Interface changes in a minibinder against ribonuclease P protein

The target was the ribonuclease P protein component from Planctomycetota.

Target sequence: MKRFSFPKKKRLVSNEQFKAVLSRSRRSSNGLLILYMAENDCGYCRLGVSIGKSSGNAVVRNRLKRLLREAFRQNQHQIPAGFDYVLMISPRWSRKSNVEKNLKLPIFEQVEASLLALINSNIKD

Starting binder sequence: DDDDNSLFFILVHGYSIAVDAVEAYLETGSEEKVFEVAKLHLKDAGFDLSRETVEELAKGFVDFAKKNGEVSLKKIFNNIDFVIKALQ

Predicted structure:
Amino acid sequence: MKRFSFPKKKRLVSNEQFKAVLSRSRRSSNGLLILYMAENDCGYCRLGVSIGKSSGNAVVRNRLKRLLREAFRQNQHQIPAGFDYVLMISPRWSRKSNVEKNLKLPIFEQVEASLLALINSNIKD
Amino acid sequence: DDDDNSLFFILVHGYSIAVDAVEAYLETGSEEKVFEVAKLHLKDAGFDLSRETVEELAKGFVDFAKKNGEVSLKKIFNNIDFVIKALQ
Repeated sequence: MKRFSFPKKKRLVSNEQFKAVLSRSRRSSNGLLILYMAENDCGYCRLGVSIGKSSGNAVVRNRLKRLLREAFRQNQHQIPAGFDYVLMISPRWSRKSNVEKNLKLPIFEQVEASLLALINSNIKD
Repeated sequence: DDDDNSLFFILVHGYSIAVDAVEAYLETGSEEKVFEVAKLHLKDAGFDLSRETVEELAKGFVDFAKKNGEVSLKKIFNNIDFVIKALQ
């Protein structure tokens, strides 16, 4: 069943879209994620994901991107529609992982909880 | 995917670096802390800039913070060009 599909139109893809989000966004962050969130005109959620290069090689970074997209996709029912979202891994988490040389990805439940907490933080203010 | 070293990558990370650097100054009053924050986040994103360039960026963040007295995402974005140029 494709109930939680995330089609390509729901991805932020142009520089103009990203500039619009960043210029009027609300920002929240914690030790794992940074979230930018701004109202859009299309009525549905759009998501952009960006991972700093110190988080790992291309394989690791692509796995992190899929993890972030999956957490977003599975929670769309409680994520406000009508907003654009930009998600990043916090430099705090990336630096800690590199220093410890453990290469562990965050687990899905950590990402999910962090994402929802950050969205709620932006909504209440 | 092609988001590494693209203009999108530079914008998102450059903006995030600027926000964190300005916030660091407003919290500490320390120009040295701003330099260390900028250096850390540039390294995290994967930008290999000279110490001189990082010092120039940090000075720009300090000047911006002194002039504005607050973290304003809109004002930071509207004054980001010096960061974006340095990252390109």

All structures and effects on binding described here were predicted by computer, and none was measured in the laboratory.

The first mutant made the changes L11V and H41Y in the starting binder, which served as the incumbent, or best design so far. Leu11, in helix 1, had packed against target Lys19, and His41, in helix 2, against target Pro91. The mutant scored about level with the incumbent and was set aside. The shorter Val11 only grazed target Lys19 and Leu22, while Tyr41 still offered the proline a ring, suggesting some latitude at both positions.

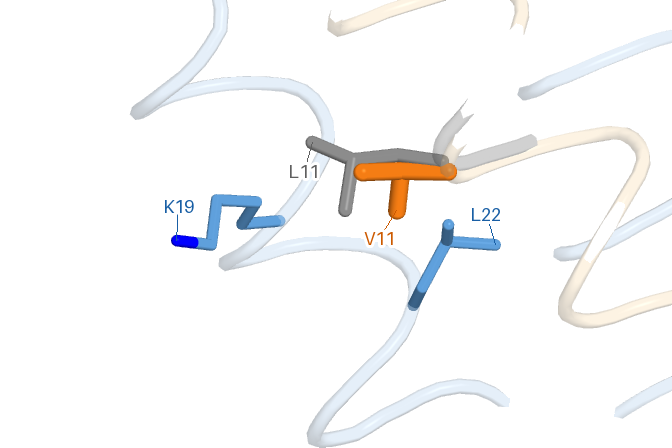
L11V beside target Lys19 and Leu22, with the old side chain in gray, the new one in orange and target residues in blue. In every panel, a dashed line is a polar contact in that particular model; some don't hold up in repeat predictions, and the text doesn't count them.

N5D and K74A altered the binder's N-terminal loop and helix 4, where Asn5 had brushed target Lys53 and Lys74 had brushed target Ser23. The score hardly moved, and the incumbent stayed. Ala74 remained at the margin, while Asp5 formed a salt bridge with target Lys53 and binder Asp4 gained one with target Lys65. Such ion pairs may add little when a flexible loop leaves them exposed to water.

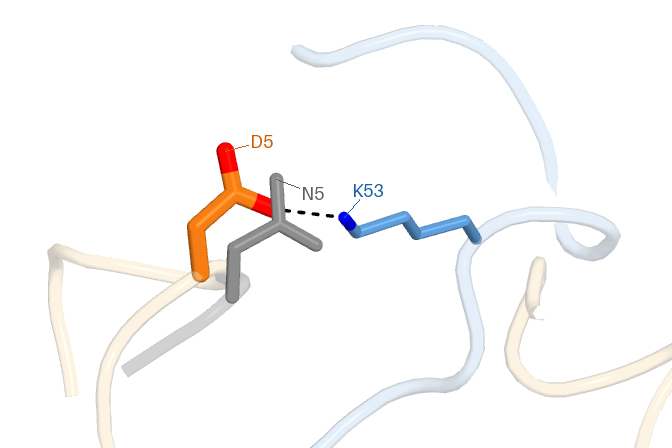
N5D next to target Lys53.

The next mutant combined L7Y and F77I. Leu7, in helix 1, had rested on target Asn15, and Phe77, in helix 4, on target Lys19, Leu22 and Ser23. The modelled interface neither improved nor deteriorated appreciably, and neither change was kept. Both new side chains retained the old partners, so this target helix appeared to accept either aromatic or aliphatic packing at these sites.

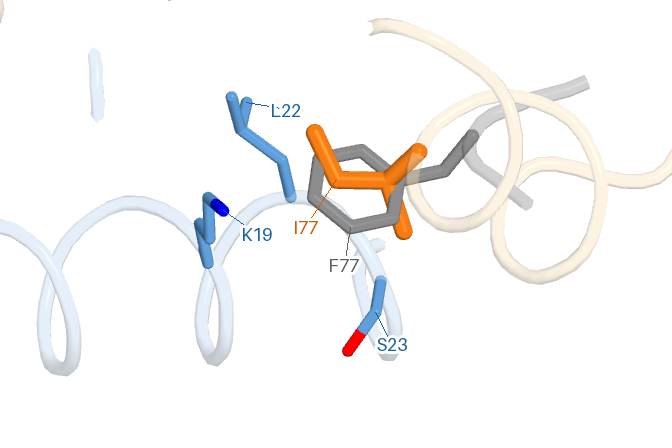
F77I with target Lys19, Leu22 and Ser23.

V12Q and Y15M both fell in helix 1, where Val12 had touched target Met88 and Tyr15 had lain against target Leu22 and Tyr36. This mutant was far inferior by the score and was rejected. It could not be placed reliably on the target, leaving its contacts unknown. A polar amide facing the hydrophobic methionine was a plausible cause, although replacing the tyrosine with a flexible chain may also have contributed.

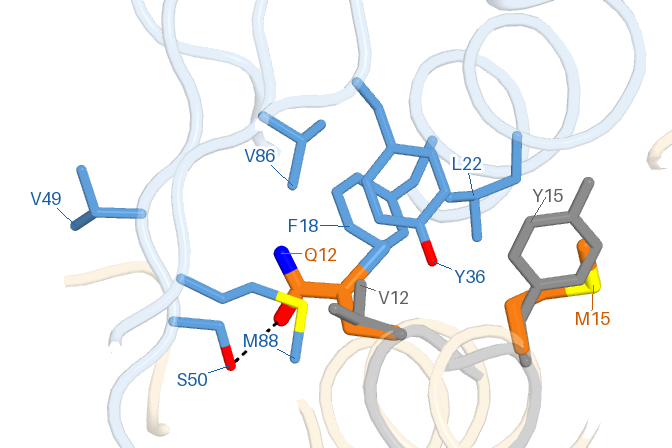
V12Q and Y15M among target residues including Leu22, Tyr36 and Met88.

D4Q was paired with S16D. In the binder's loop, Asp4 had contacted target Lys53 and formed a salt bridge with target Arg61; in helix 1, Ser16 had sat against target Met88. The pair was predicted to destabilize the complex and was dropped. No dependable binding arrangement emerged. Burying a carboxylate beside methionine would probably be costly, but that effect could not be separated from removing the loop's charge.

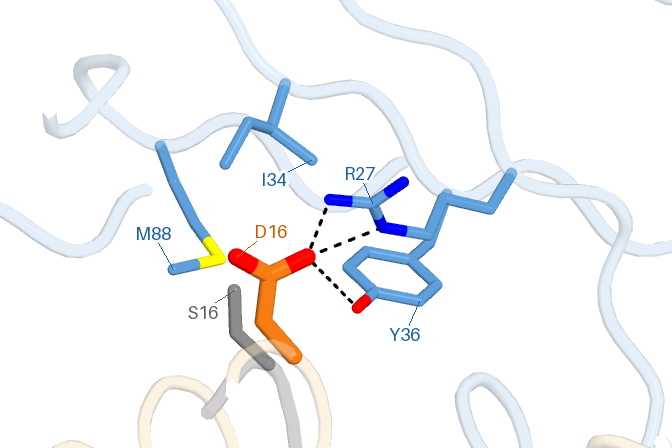
S16D with target Arg27, Ile34, Tyr36 and Met88.

The single change L11F enlarged the binder leucine that had leaned on target Lys19. Predicted stability was essentially unchanged, so leucine stayed. Phe11 reached target Leu22 as well as Lys19, and binder Phe8 gained a backbone hydrogen bond to target Asn15. With valine also tolerated, position 11 seemed fairly indifferent to the size of its hydrophobic side chain.

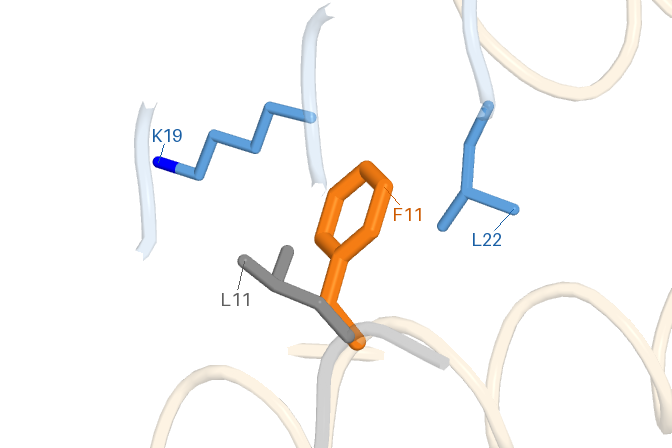
L11F beside target Lys19 and Leu22.

Another mutant carried D44I and F77M. Asp44, in helix 2, had made backbone hydrogen bonds with target Lys53 and Ser54, bonded further to that serine and touched target Pro91. Phe77 had covered target Lys19, Leu22 and Ser23. The modelled interface improved, and this mutant became the incumbent. Ile44 kept the backbone-to-backbone bonds, gave up the others and packed against target Pro91, Ser94 and Arg95, while Met77 retained the phenylalanine's partners. Broader nonpolar packing at position 44 was the likelier explanation, though neither change was tested alone.

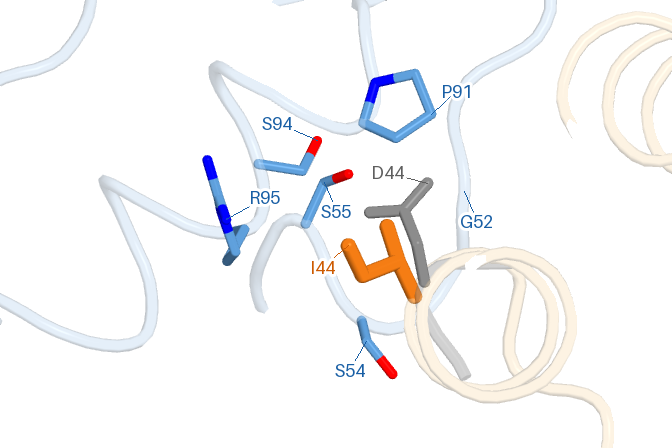
D44I among target residues including Ser54, Pro91, Ser94 and Arg95.

On this new background, D3S replaced a loop aspartate that had formed a salt bridge with target Lys65, and H41W replaced the histidine on target Pro91. The result was a near tie, and the incumbent stood. Ser3 found no lasting partner, whereas Trp41 spread across target Ile34, Met88 and Pro91. Binder His13 lost its packing against target Ser50 and Ile51, so gains and losses may have cancelled.

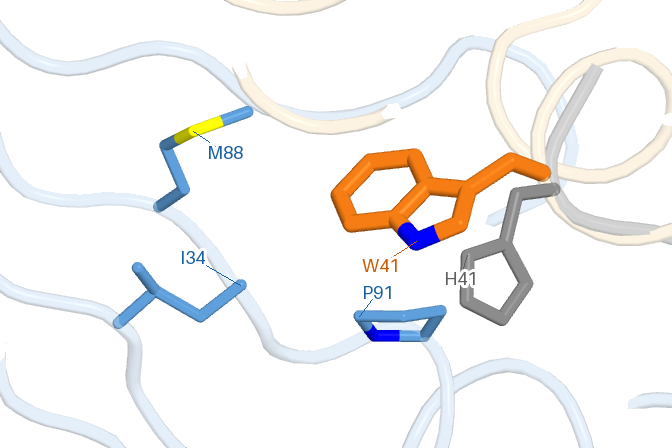
H41W with target Ile34, Met88 and Pro91.

F9N and K74E were made together. Phe9, in helix 1, had lain along the target loop at Gly52 and Lys53, while Lys74 had only skimmed target Ser23. The mutant scored far below the incumbent and was discarded. Its placement was too uncertain for contacts to be assigned. The small, polar asparagine probably could not replace the ring's packing. Alanine had been tolerated at position 74, but reversing the charge there could have carried its own cost.

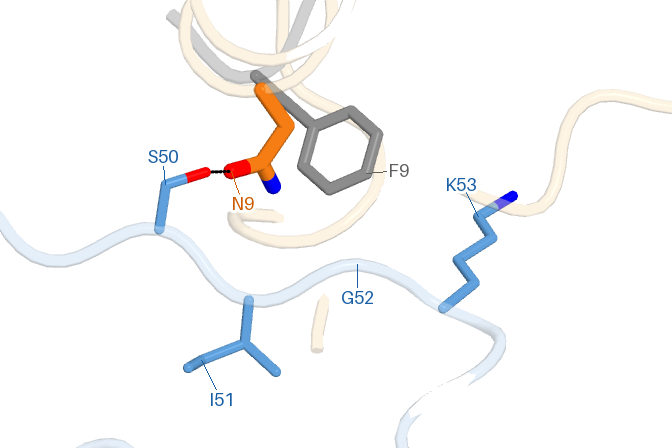
F9N beside target Ser50, Ile51, Gly52 and Lys53.

L40V shortened a helix 2 residue that had packed against target Arg95. The change was about neutral by the score and was not retained. Val40 still reached the arginine, suggesting that a smaller aliphatic group was enough for this contact.

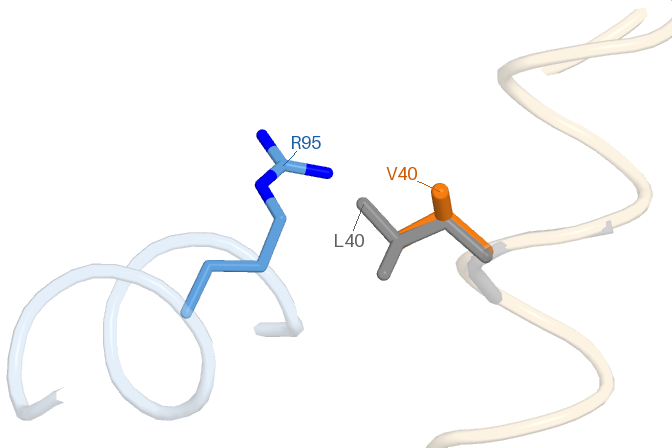
L40V next to target Arg95.

Y15L changed the helix 1 tyrosine, which in the incumbent had packed against target Leu22 and Tyr36 and formed a hydrogen bond to the Leu22 backbone. The mutant was far superior by the score and took over as incumbent. Leu15 kept both packing partners without the hydrogen bond. Elsewhere, binder Phe8 gained contact with target Gly48, binder Val12 with target Val86, and binder Leu73 with target Tyr36, although binder Leu11 and His13 lost some packing. The compact, branched leucine probably let the binder settle more snugly against the target's strands.

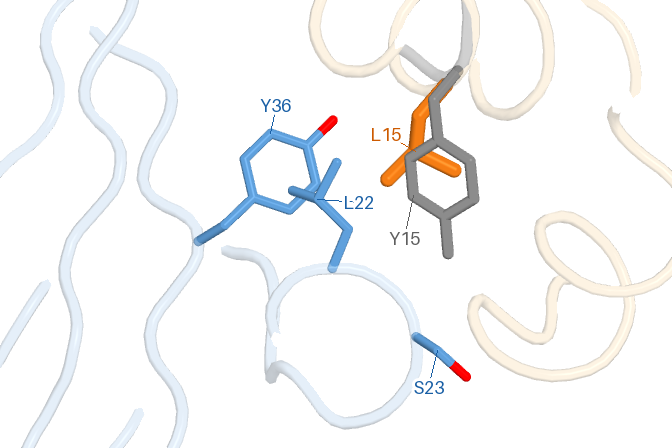
Y15L with target Leu22, Ser23 and Tyr36.

D4E and S16T each added a carbon atom. Binder Asp4 by now made only glancing contact with target Lys65, and Ser16 still rested on target Met88. Together the changes were predicted to stabilize the complex, and both were carried forward. Glu4 remained peripheral, but Thr16 kept the methionine contact and added a hydrogen bond to target Tyr36. Threonine's methyl and hydroxyl plausibly suited this partly polar surface, although its contribution was not isolated.

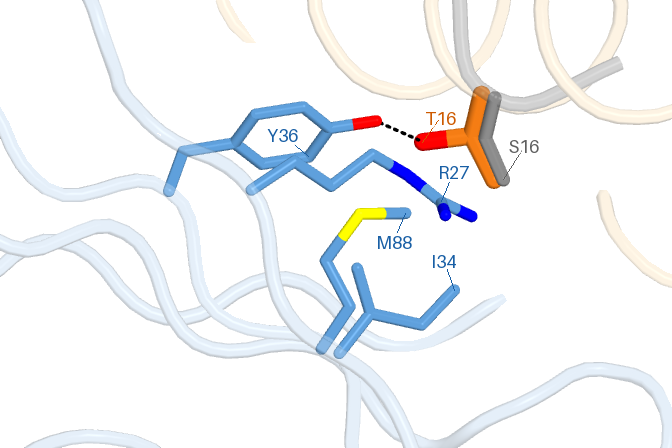
S16T with target Arg27, Ile34, Tyr36 and Met88.

L15F and V19N altered residues a turn apart in helix 1. Leu15 had touched target Leu22 and Tyr36, and Val19 had touched target Arg27. The modelled interface deteriorated, and the incumbent was retained. Phe15 had the same partners as leucine, but Asn19 made no persistent contact, and binder Leu73 lost touch with target Tyr36. Renewed aromatic bulk at position 15, lost nonpolar packing at position 19, or both could have been responsible.

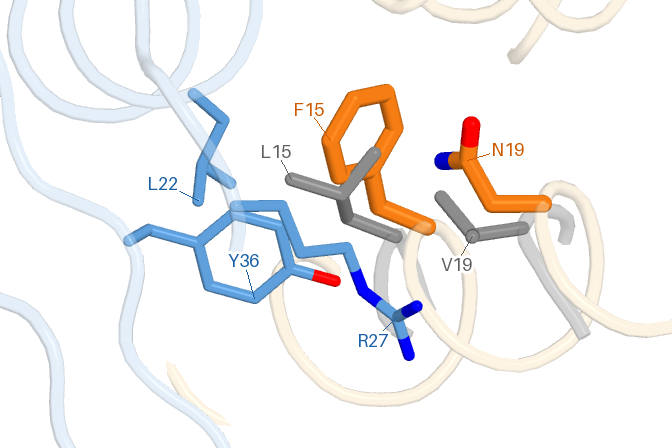
L15F and V19N with target Leu22, Arg27 and Tyr36.

D3W came with D20V. Asp3, in the binder's loop, no longer had a regular partner, while Asp20, in helix 1, had formed a salt bridge with target Arg27. The mutant scored on a par with the incumbent and did not replace it. Trp3 lay against target Phe18, Val21, Gly48, Asp84 and Val86, whereas Val20 scarcely reached the arginine. The new packing may have been offset by the lost salt bridge or by the cost of ordering a loose terminus.

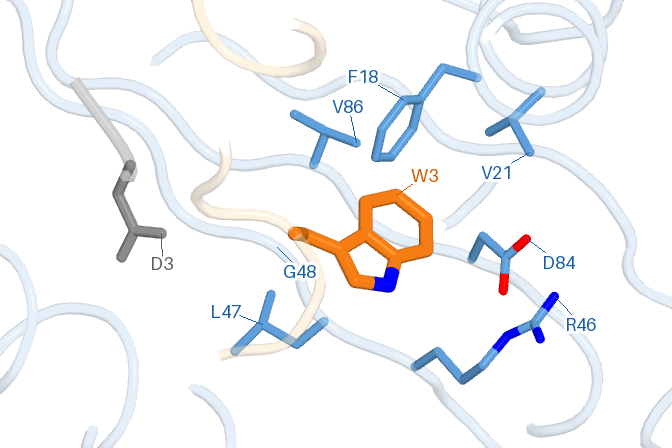
D3W, with the old binder overlaid on the new pose, near target residues including Phe18, Val21, Gly48, Asp84 and Val86.

L7Q and L15W changed two leucines of helix 1. Leu7 had contacted target Phe6 and Asn15, and Leu15 target Leu22 and Tyr36. The pair was predicted to destabilize the complex greatly and was rejected. Gln7 kept only the asparagine contact, while Trp15 retained leucine's partners and extended to target Ser23. Binder Val12 lost target Val86, and binder Leu73 lost target Arg27. The large indole probably held neighboring side chains away from the target, though the polar Gln7 may have shared the blame.

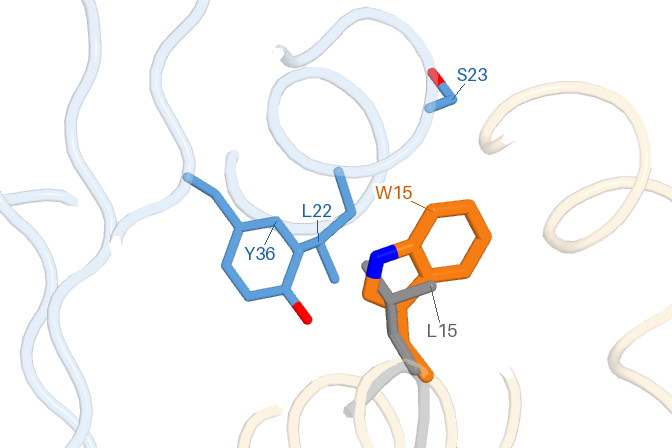
L15W with target Leu22, Ser23 and Tyr36.

F9Y was combined with I84Q. Phe9 had packed against target Lys53, and Ile84, in helix 4, had made no sustained contact with the target. By the score there was little difference, and neither change was adopted. Tyr9 preserved the packing and formed a hydrogen bond to the target Lys53 backbone, and Gln84 formed one to target Lys19, but binder Ala45 lost its backbone bond with target Lys53. Keeping a ring at position 9 seemed to matter more than adding polar contacts.

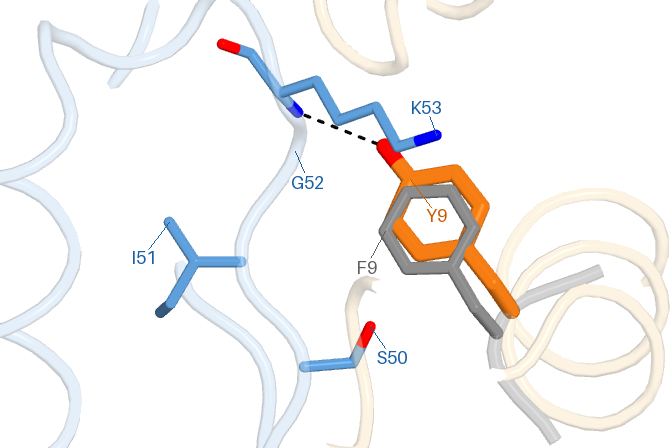
F9Y beside target Ser50, Ile51, Gly52 and Lys53.

V12Y and L40Q replaced the binder valine that had sat on target Val86 and Met88 and the leucine that had sat on target Arg95. The modelled interface was rated much as before, leaving the incumbent in place. Tyr12 additionally reached target Leu22 and Tyr36, and Gln40 added a hydrogen bond to the arginine. These gains may have been balanced by losses nearby, as binder Leu11 parted from target Lys19 and binder Thr16 from target Met88.

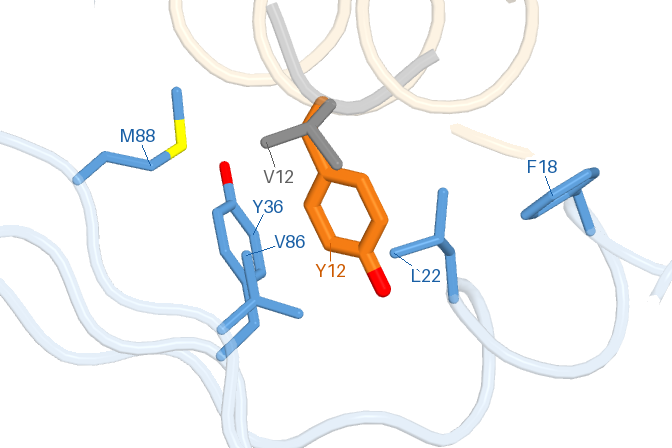
V12Y among target Phe18, Leu22, Tyr36, Val86 and Met88.

The best design overall carried D4E, Y15L, S16T, D44I and F77M. It scored far above the starting binder, and its interface was predicted with confidence.

Final binder sequence: DDDENSLFFILVHGLTIAVDAVEAYLETGSEEKVFEVAKLHLKIAGFDLSRETVEELAKGFVDFAKKNGEVSLKKIMNNIDFVIKALQ

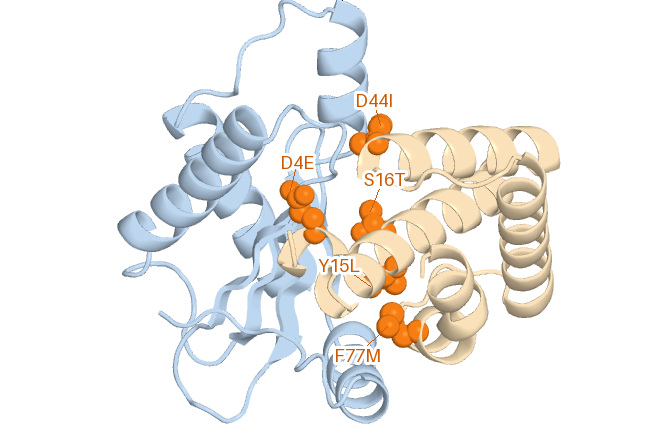
The final complex, with the target in pale blue, the binder in pale orange and side chains that differ from the start as orange spheres.

For this target, the predictions favored a largely hydrophobic face on binder helix 1. Phe8 lay on target Phe18 and the adjoining strands, an aromatic ring at position 9 met target Lys53, and Val12 covered target Val86 and Met88, with tyrosine also tolerated. The clearest preference was for leucine at position 15, against target Leu22 and Tyr36. Polar links bordered this packing, from binder His13 to target Ser50, binder Thr16 to target Tyr36 and binder Asp20 to target Arg27. On the flanks, the favored design placed nonpolar Ile44 against target Pro91, Ser94 and Arg95 while keeping backbone bonds to the target's Lys53 loop, and set hydrophobic side chains at positions 73 and 77 against target Tyr36 and Leu22, respectively.

The predictions argued against aromatic bulk at binder position 15. Less certainly, because the changes came in pairs, they also disfavored polar amides at positions 7, 9, 12 and 19 and negative charge at positions 16 and 74. Positions 11, 40 and 41 accepted varied side chains, and extra contacts from the N-terminal loop brought no clear predicted gain.